The starting design is an 84-residue minibinder that lays two helices against a largely helical face of methylated-DNA--protein-cysteine methyltransferase, a DNA repair protein from Bacteroidota. All structures and binding effects here are computed, not measured.

Target: MDEIFKQQVYEVARLIPKGRVSTYGAIAKAVGYPNHSRHVGKAMGGCPKDVPAHRVISSSGVLSVPEFQPKLEAEGIIVENLRVKNFKKLFWNPLAEL

Starting binder: DKEREEWAEILVDAAKKMLKRLKKLKRRIEENPGGPDIEPDIENFDANKALLERLAKKTLREYPDNPRVKRVFKDILKELKKLQ

Co-folded model of the target and the binder:
Amino acid sequence: MDEIFKQQVYEVARLIPKGRVSTYGAIAKAVGYPNHSRHVGKAMGGCPKDVPAHRVISSSGVLSVPEFQPKLEAEGIIVENLRVKNFKKLFWNPLAEL
Amino acid sequence: DKEREEWAEILVDAAKKMLKRLKKLKRRIEENPGGPDIEPDIENFDANKALLERLAKKTLREYPDNPRVKRVFKDILKELKKLQ
């Protein structure tokens, strides 16, 4: 996987505020590769520790990694049946919010 | 307001890394002007330059009295104008 792309994904993910979530597709679009949401998912799987991987979820509002639920709950995000409650309100779109 | 100032440092660090990556991407484009990936690389460069420009302007508005934010992000905006 291209190193520049991975670093672009990580930099955008680092900008997701505490208590908010974004999606693989929103990040892919923001870095100029709107059809590369699966590549974003792959990049997030190997990310550095300072990247808030728990804040990146599916576009349906469902956690792709169930083990991130405690980290999201520590930020005040309610998760029920692996689904982020109030997802539309908590959604952080880099192209809209930056 | 410790959280707010900690957030400012996260933005500074991220923005510096974004600028460094844009410079690498610009170099890749310049070294391969006729390559098959030239158009996607230019589109990616434009997208990420615009993203960093928006981040810089937003951060300067949100932290108007932070000297480090002012110094770093004004410099970043100057550098971005050179990267055309």

Binder helix 1 runs from W7, on target L15 and P17, to R28, salt-bridged to target D2. Helix 2 sets N44 and N48 near target Q8 and V31, and L51 against target L98. Each variant is built on the template, the best design so far. Residues are the binder's unless labelled as target.

## Variant 1: A14N+N44Y

The predicted interface for A14N+N44Y is far worse than the template's. No reliable pose emerges. A14 grazes target E11 and L15, while N44 hydrogen-bonds to target Q8 and the V31 backbone; either larger replacement might disturb that fit.

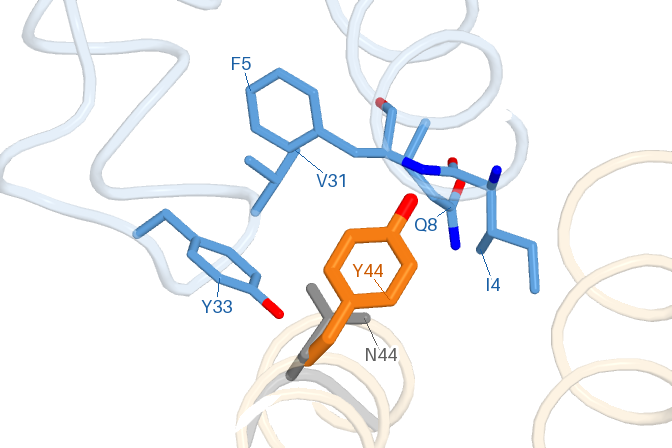
N44Y near target Q8, V31 and Y33, with the old side chain gray, the new orange and target residues blue. In every panel, a dashed line is a polar contact in that particular model; only those that persist from model to model count as bonds in the text.

## Variant 2: K24V+R28F

With K24V+R28F, modelled affinity is much lower. Position 24 still only brushes target I4. F28 trades the salt bridge to target D2 for packing on target M1, apparently a poor exchange, and L25 leaves target I4.

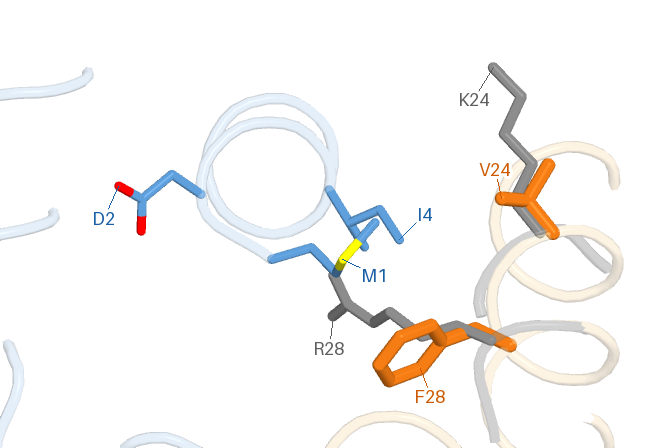
K24V+R28F beside target M1, D2 and I4.

## Variant 3: A14D+L51Q

The A14D+L51Q swaps seem to hurt predicted binding badly. The binder cannot be placed with confidence. Both put polar groups near target leucines, L15 and L98 respectively, where shedding water is probably costly.

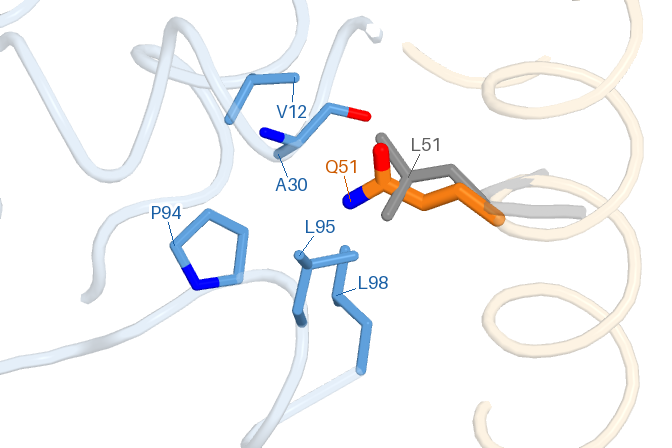
L51Q, overlaid on the template's pose, with target V12, A30 and L98.

## Variant 4: L25I+L51I

Binding under L25I+L51I is predicted to be severely impaired. I25 still meets target I4, but position 51 moves from target L98 to A30, and N48 stops packing on target V31. Both swaps preserve hydrophobicity, so shape is the likely issue.

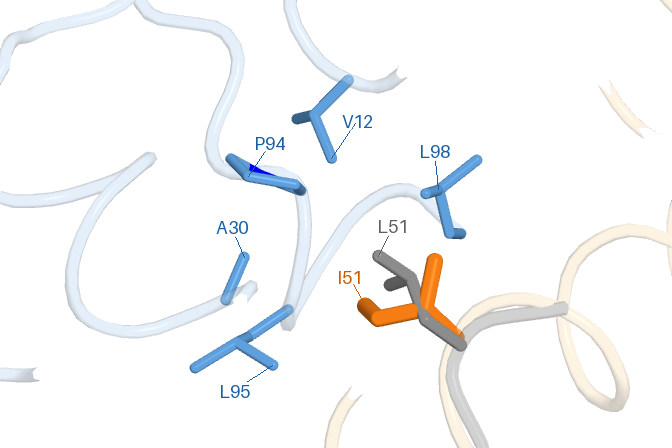
L51I among target V12, A30 and L98.

## Variant 5: K17Y

Computed against the template, K17Y is negative for binding. Tyrosine keeps the packing on target E11 and removes a like charge near target R14, while A14 settles onto target L15. These contacts don't explain the loss.

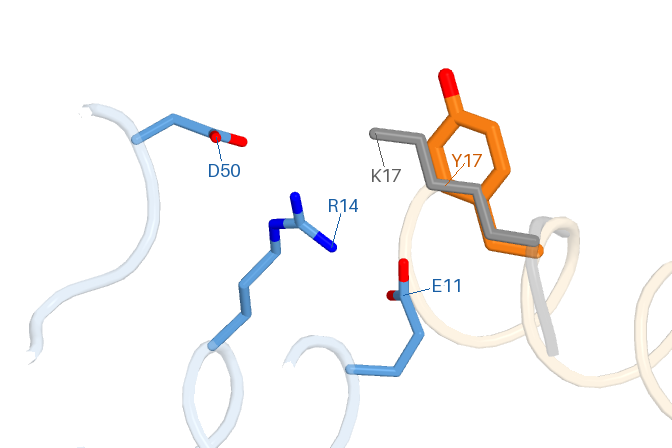
K17Y with target E11, R14 and D50.

## Variant 6: L25W

L25W gives a far poorer predicted interface. Tryptophan stays on target I4, but N44 exchanges its hydrogen bonds to target Q8 and V31 for one to target Y33, and distant W7 leaves target P17. Bulk here may lever the binder out of register.

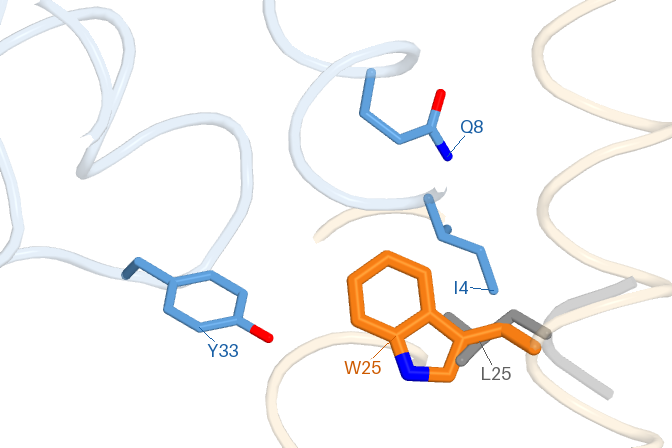
L25W with target I4, Q8 and Y33.

## Variant 7: L51W

The L51W variant's expected affinity is much lower. Leucine rests on target L98, whereas tryptophan yields no dependable pose, suggesting too little room for an indole ring.

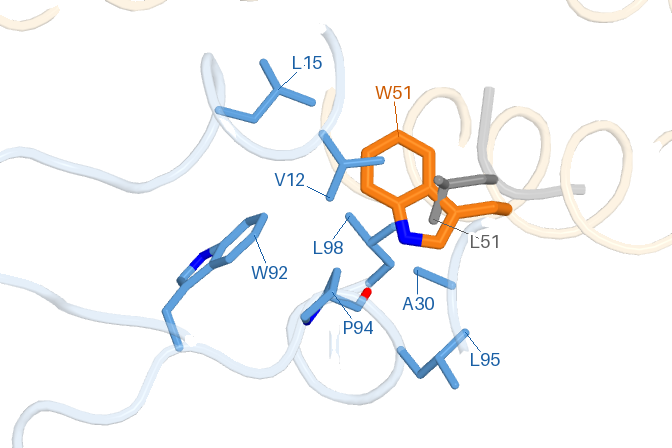
L51W amid target V12, L15, P94 and L98.

## Variant 8: M18E+N44H

M18E+N44H appears to do heavy damage to modelled binding. The pose becomes uncertain. M18 packs on target E11, so glutamate could bring repulsion, while histidine may not reproduce N44's hydrogen bonds.

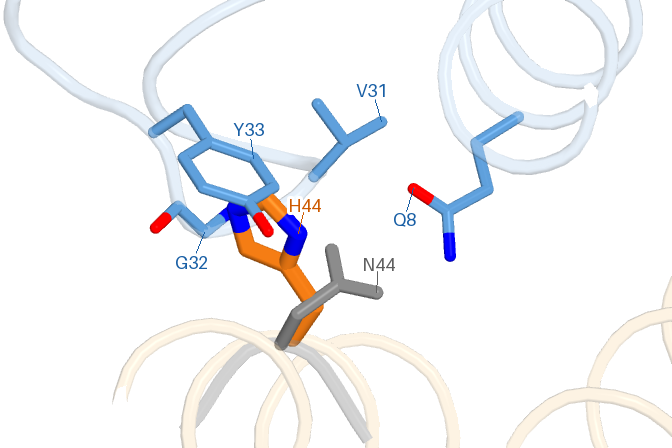
N44H, overlaid on the template's pose, with target Q8, V31 and Y33.

## Variant 9: A15G+K17V

Predicted binding is impaired under A15G+K17V. Position 15 makes no lasting target contact either way, and V17 still lies on target E11. Both replacements favor helices less, and losing lysine may weaken attraction to that glutamate, which would also fit K17Y.

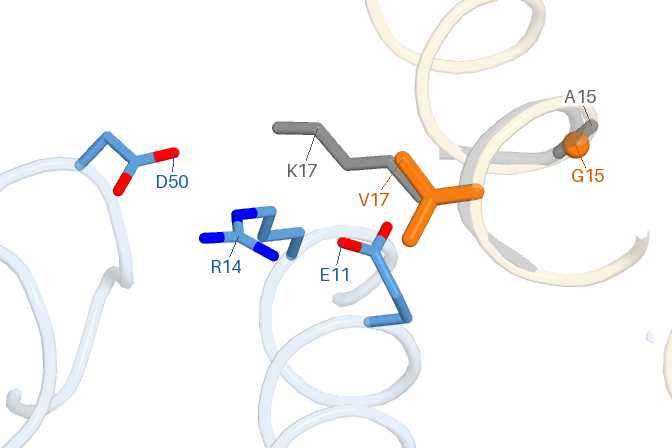
A15G+K17V with target E11, R14 and D50.

## Variant 10: W7L+L51I

The computed outcome for W7L+L51I is strongly negative. No convincing placement remains. Leucine may be too small to span target L15 and P17 as W7 does, though L51I, shared with variant 4, could also be responsible.

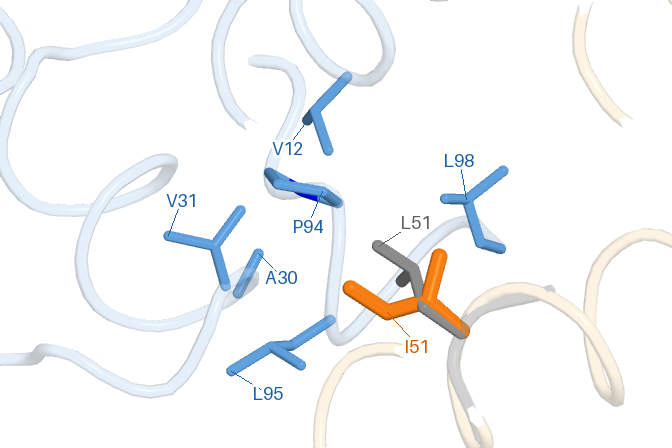
L51I near target A30, V31 and L98.

## Variant 11: A14Y

The modelled interface for A14Y is likely worse than the template's. Where alanine hardly touches, tyrosine packs against target E11, V12, L15 and L98. But the pose shifts, and W7 leaves target L15 and P17 for L98. The added packing apparently fails to repay that displacement.

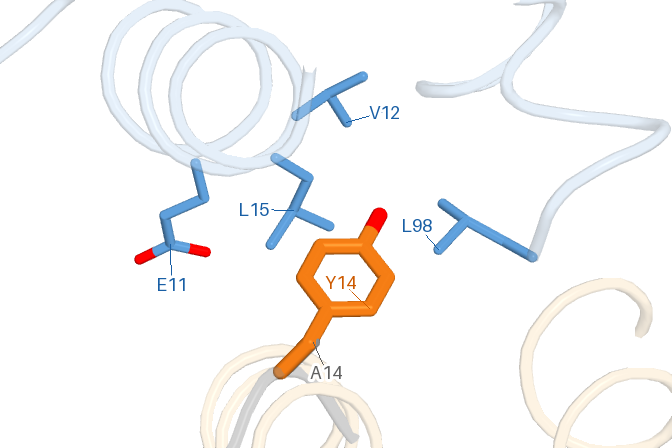
A14Y with target E11, V12, L15 and L98, the old binder overlaid on the new pose.

## Variant 12: M18F+R21F

For M18F+R21F, predicted affinity is far lower. F18 stays on target E11, and F21 adds it to arginine's contacts with target I4, Q7 and Q8. However, N44 and N48 both lose their hydrogen bonds to the target V31 backbone. The rings may be accommodated at helix 2's expense.

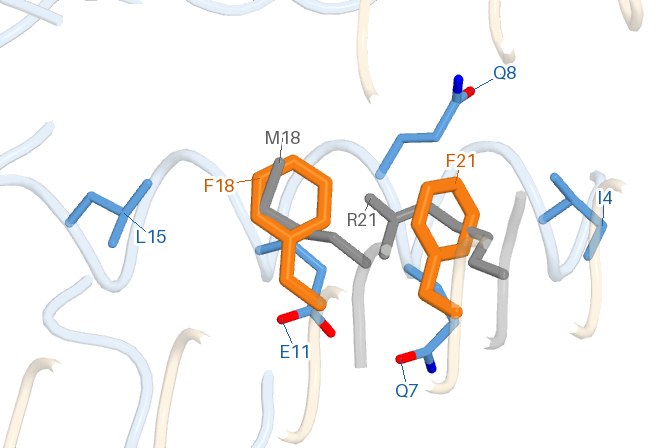
M18F+R21F against target I4, Q7, Q8 and E11.

## Variant 13: K24Q+L25V

K24Q+L25V seems to help predicted binding greatly, and becomes the template. Q24 packs against target I4, which lysine only skimmed; V25 keeps its own contact there, and R28 joins them. The smaller valine may let its neighbors close around the target side chain, as isoleucine or tryptophan might not, but neither swap is tested alone.

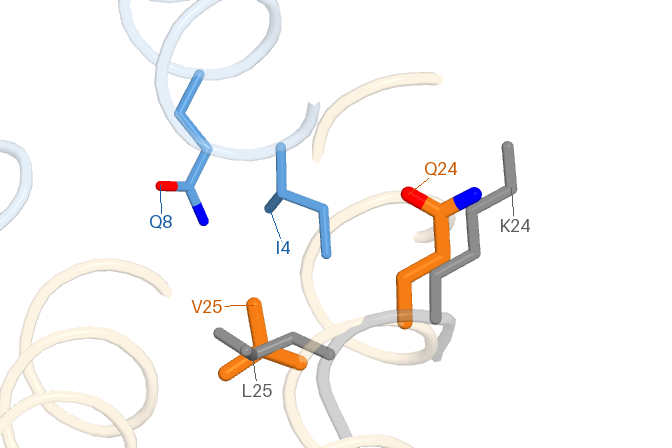
K24Q+L25V with target I4 and Q8.

## Variant 14: R21L

Binding under R21L is predicted to improve, and the swap is carried forward. In the template, R21 touches target Q7 and Q8; leucine keeps both and also reaches target I4. A compact aliphatic group plausibly suits that hydrophobic neighbor better than a long, charged one.

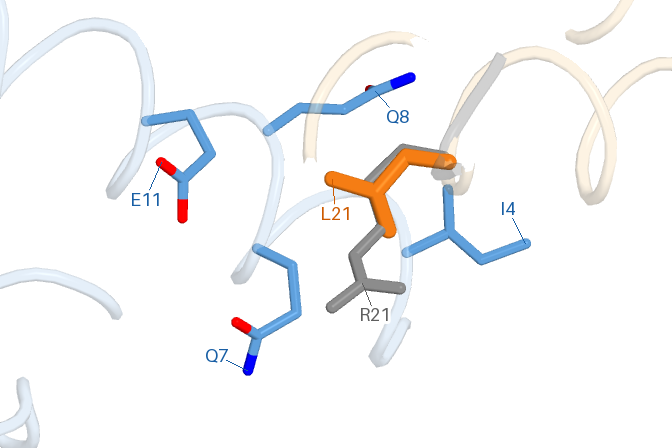
R21L beside target I4, Q7 and Q8.

## Variant 15: N48S

N48S computes as roughly flat for binding, so the template stands. Serine gives up asparagine's packing and its bond to the target V31 backbone, but hydrogen-bonds to target Q8, while A47 takes over packing on target V31. The changes appear to cancel.

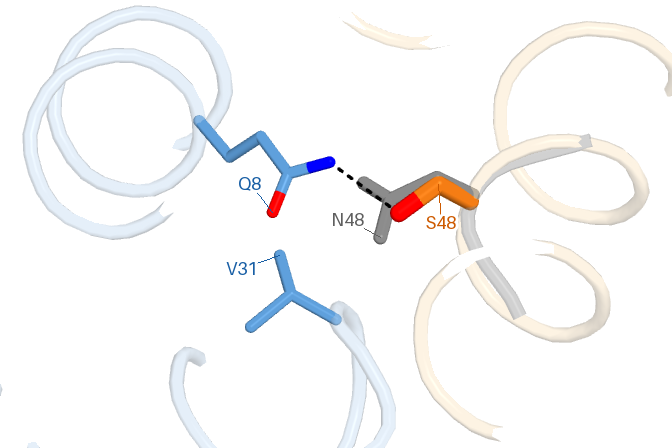
N48S with target Q8 and V31.

## Variant 16: L51Y+R54K

The interface for L51Y+R54K is predicted to be far worse. Both original residues lean on target L98, and the variant has no trustworthy pose. Crowding at 51 would echo L51W, though R54K may contribute.

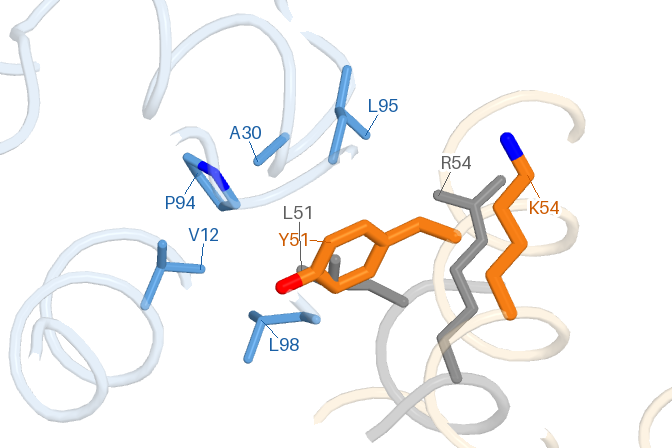
L51Y+R54K near target P94, L95 and L98.

## Variant 17: K17Y+R54W

Expected affinity with K17Y+R54W is much lower. Y17 keeps target E11 and adds Q7, and W54 stays on target L98. Elsewhere, L21 and R28 slip off target I4 and N48 loses its packing on target V31, suggesting poorer seating overall.

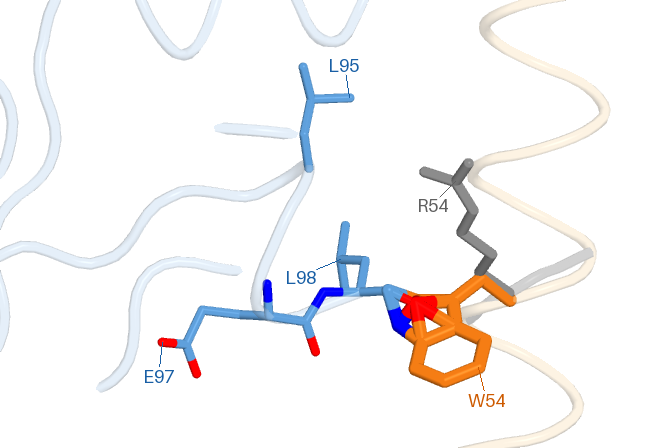
R54W beside target L95, E97 and L98.

## Variant 18: K17H+N44F

K17H+N44F seems to do little to predicted binding, and is not kept. H17 hydrogen-bonds to target E11. F44 gives up asparagine's hydrogen bonds but covers target I4, Q8 and Y33. New bonds from N48 to target Q8 and from the P40 backbone to target Y33 may help offset V25 and R28 leaving target I4.

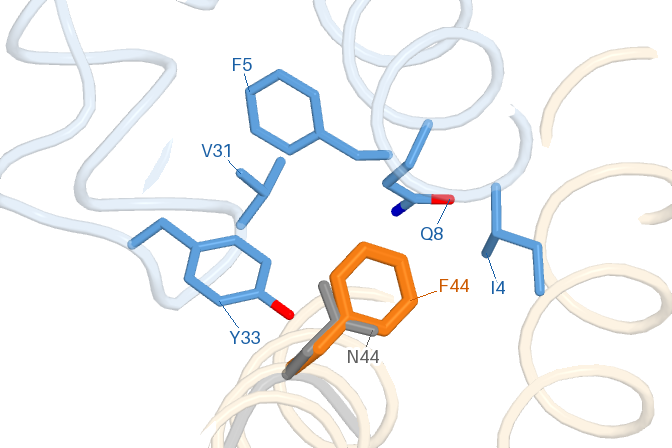
N44F among target I4, Q8 and Y33.

## What the target wants

The best design carries R21L+K24Q+L25V and is predicted to bind far better than the start, with a confidently modelled interface.

Final binder: DKEREEWAEILVDAAKKMLKLLKQVKRRIEENPGGPDIEPDIENFDANKALLERLAKKTLREYPDNPRVKRVFKDILKELKKLQ

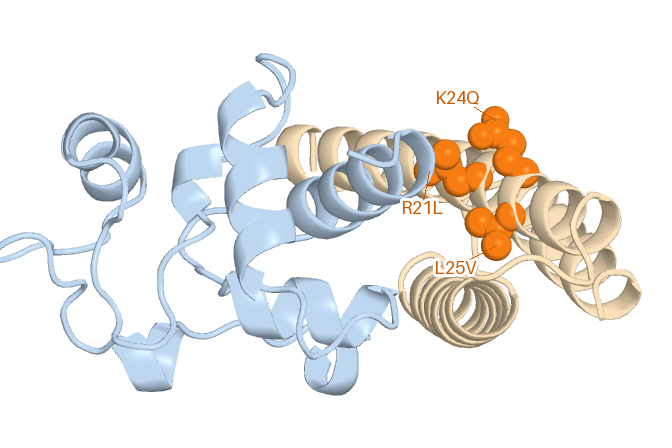
The final complex, with the target pale blue, the binder pale orange and side chains that differ from the start as orange spheres.

The predictions favor compact aliphatic residues at 21 and 25 around target I4, with Q24 alongside and R28 paired with target D2. Further along, they favor W7 and L55 on target L15, K17 and M18 on target E11, a small residue at 14, and leucine at 51, which joins R54 and K58 on target L98.

N44 and N48 supply hydrogen bonds to the target V31 backbone, with some latitude: serine is tolerated at 48, and phenylalanine at 44 when accompanied by H17. The predictions disfavor large aromatics at 14, 25 and 51 and tyrosine at 17. Paired swaps also argue, less directly, against acids at 14 or 18. Added contacts seem worth little when they unseat the rest of the interface.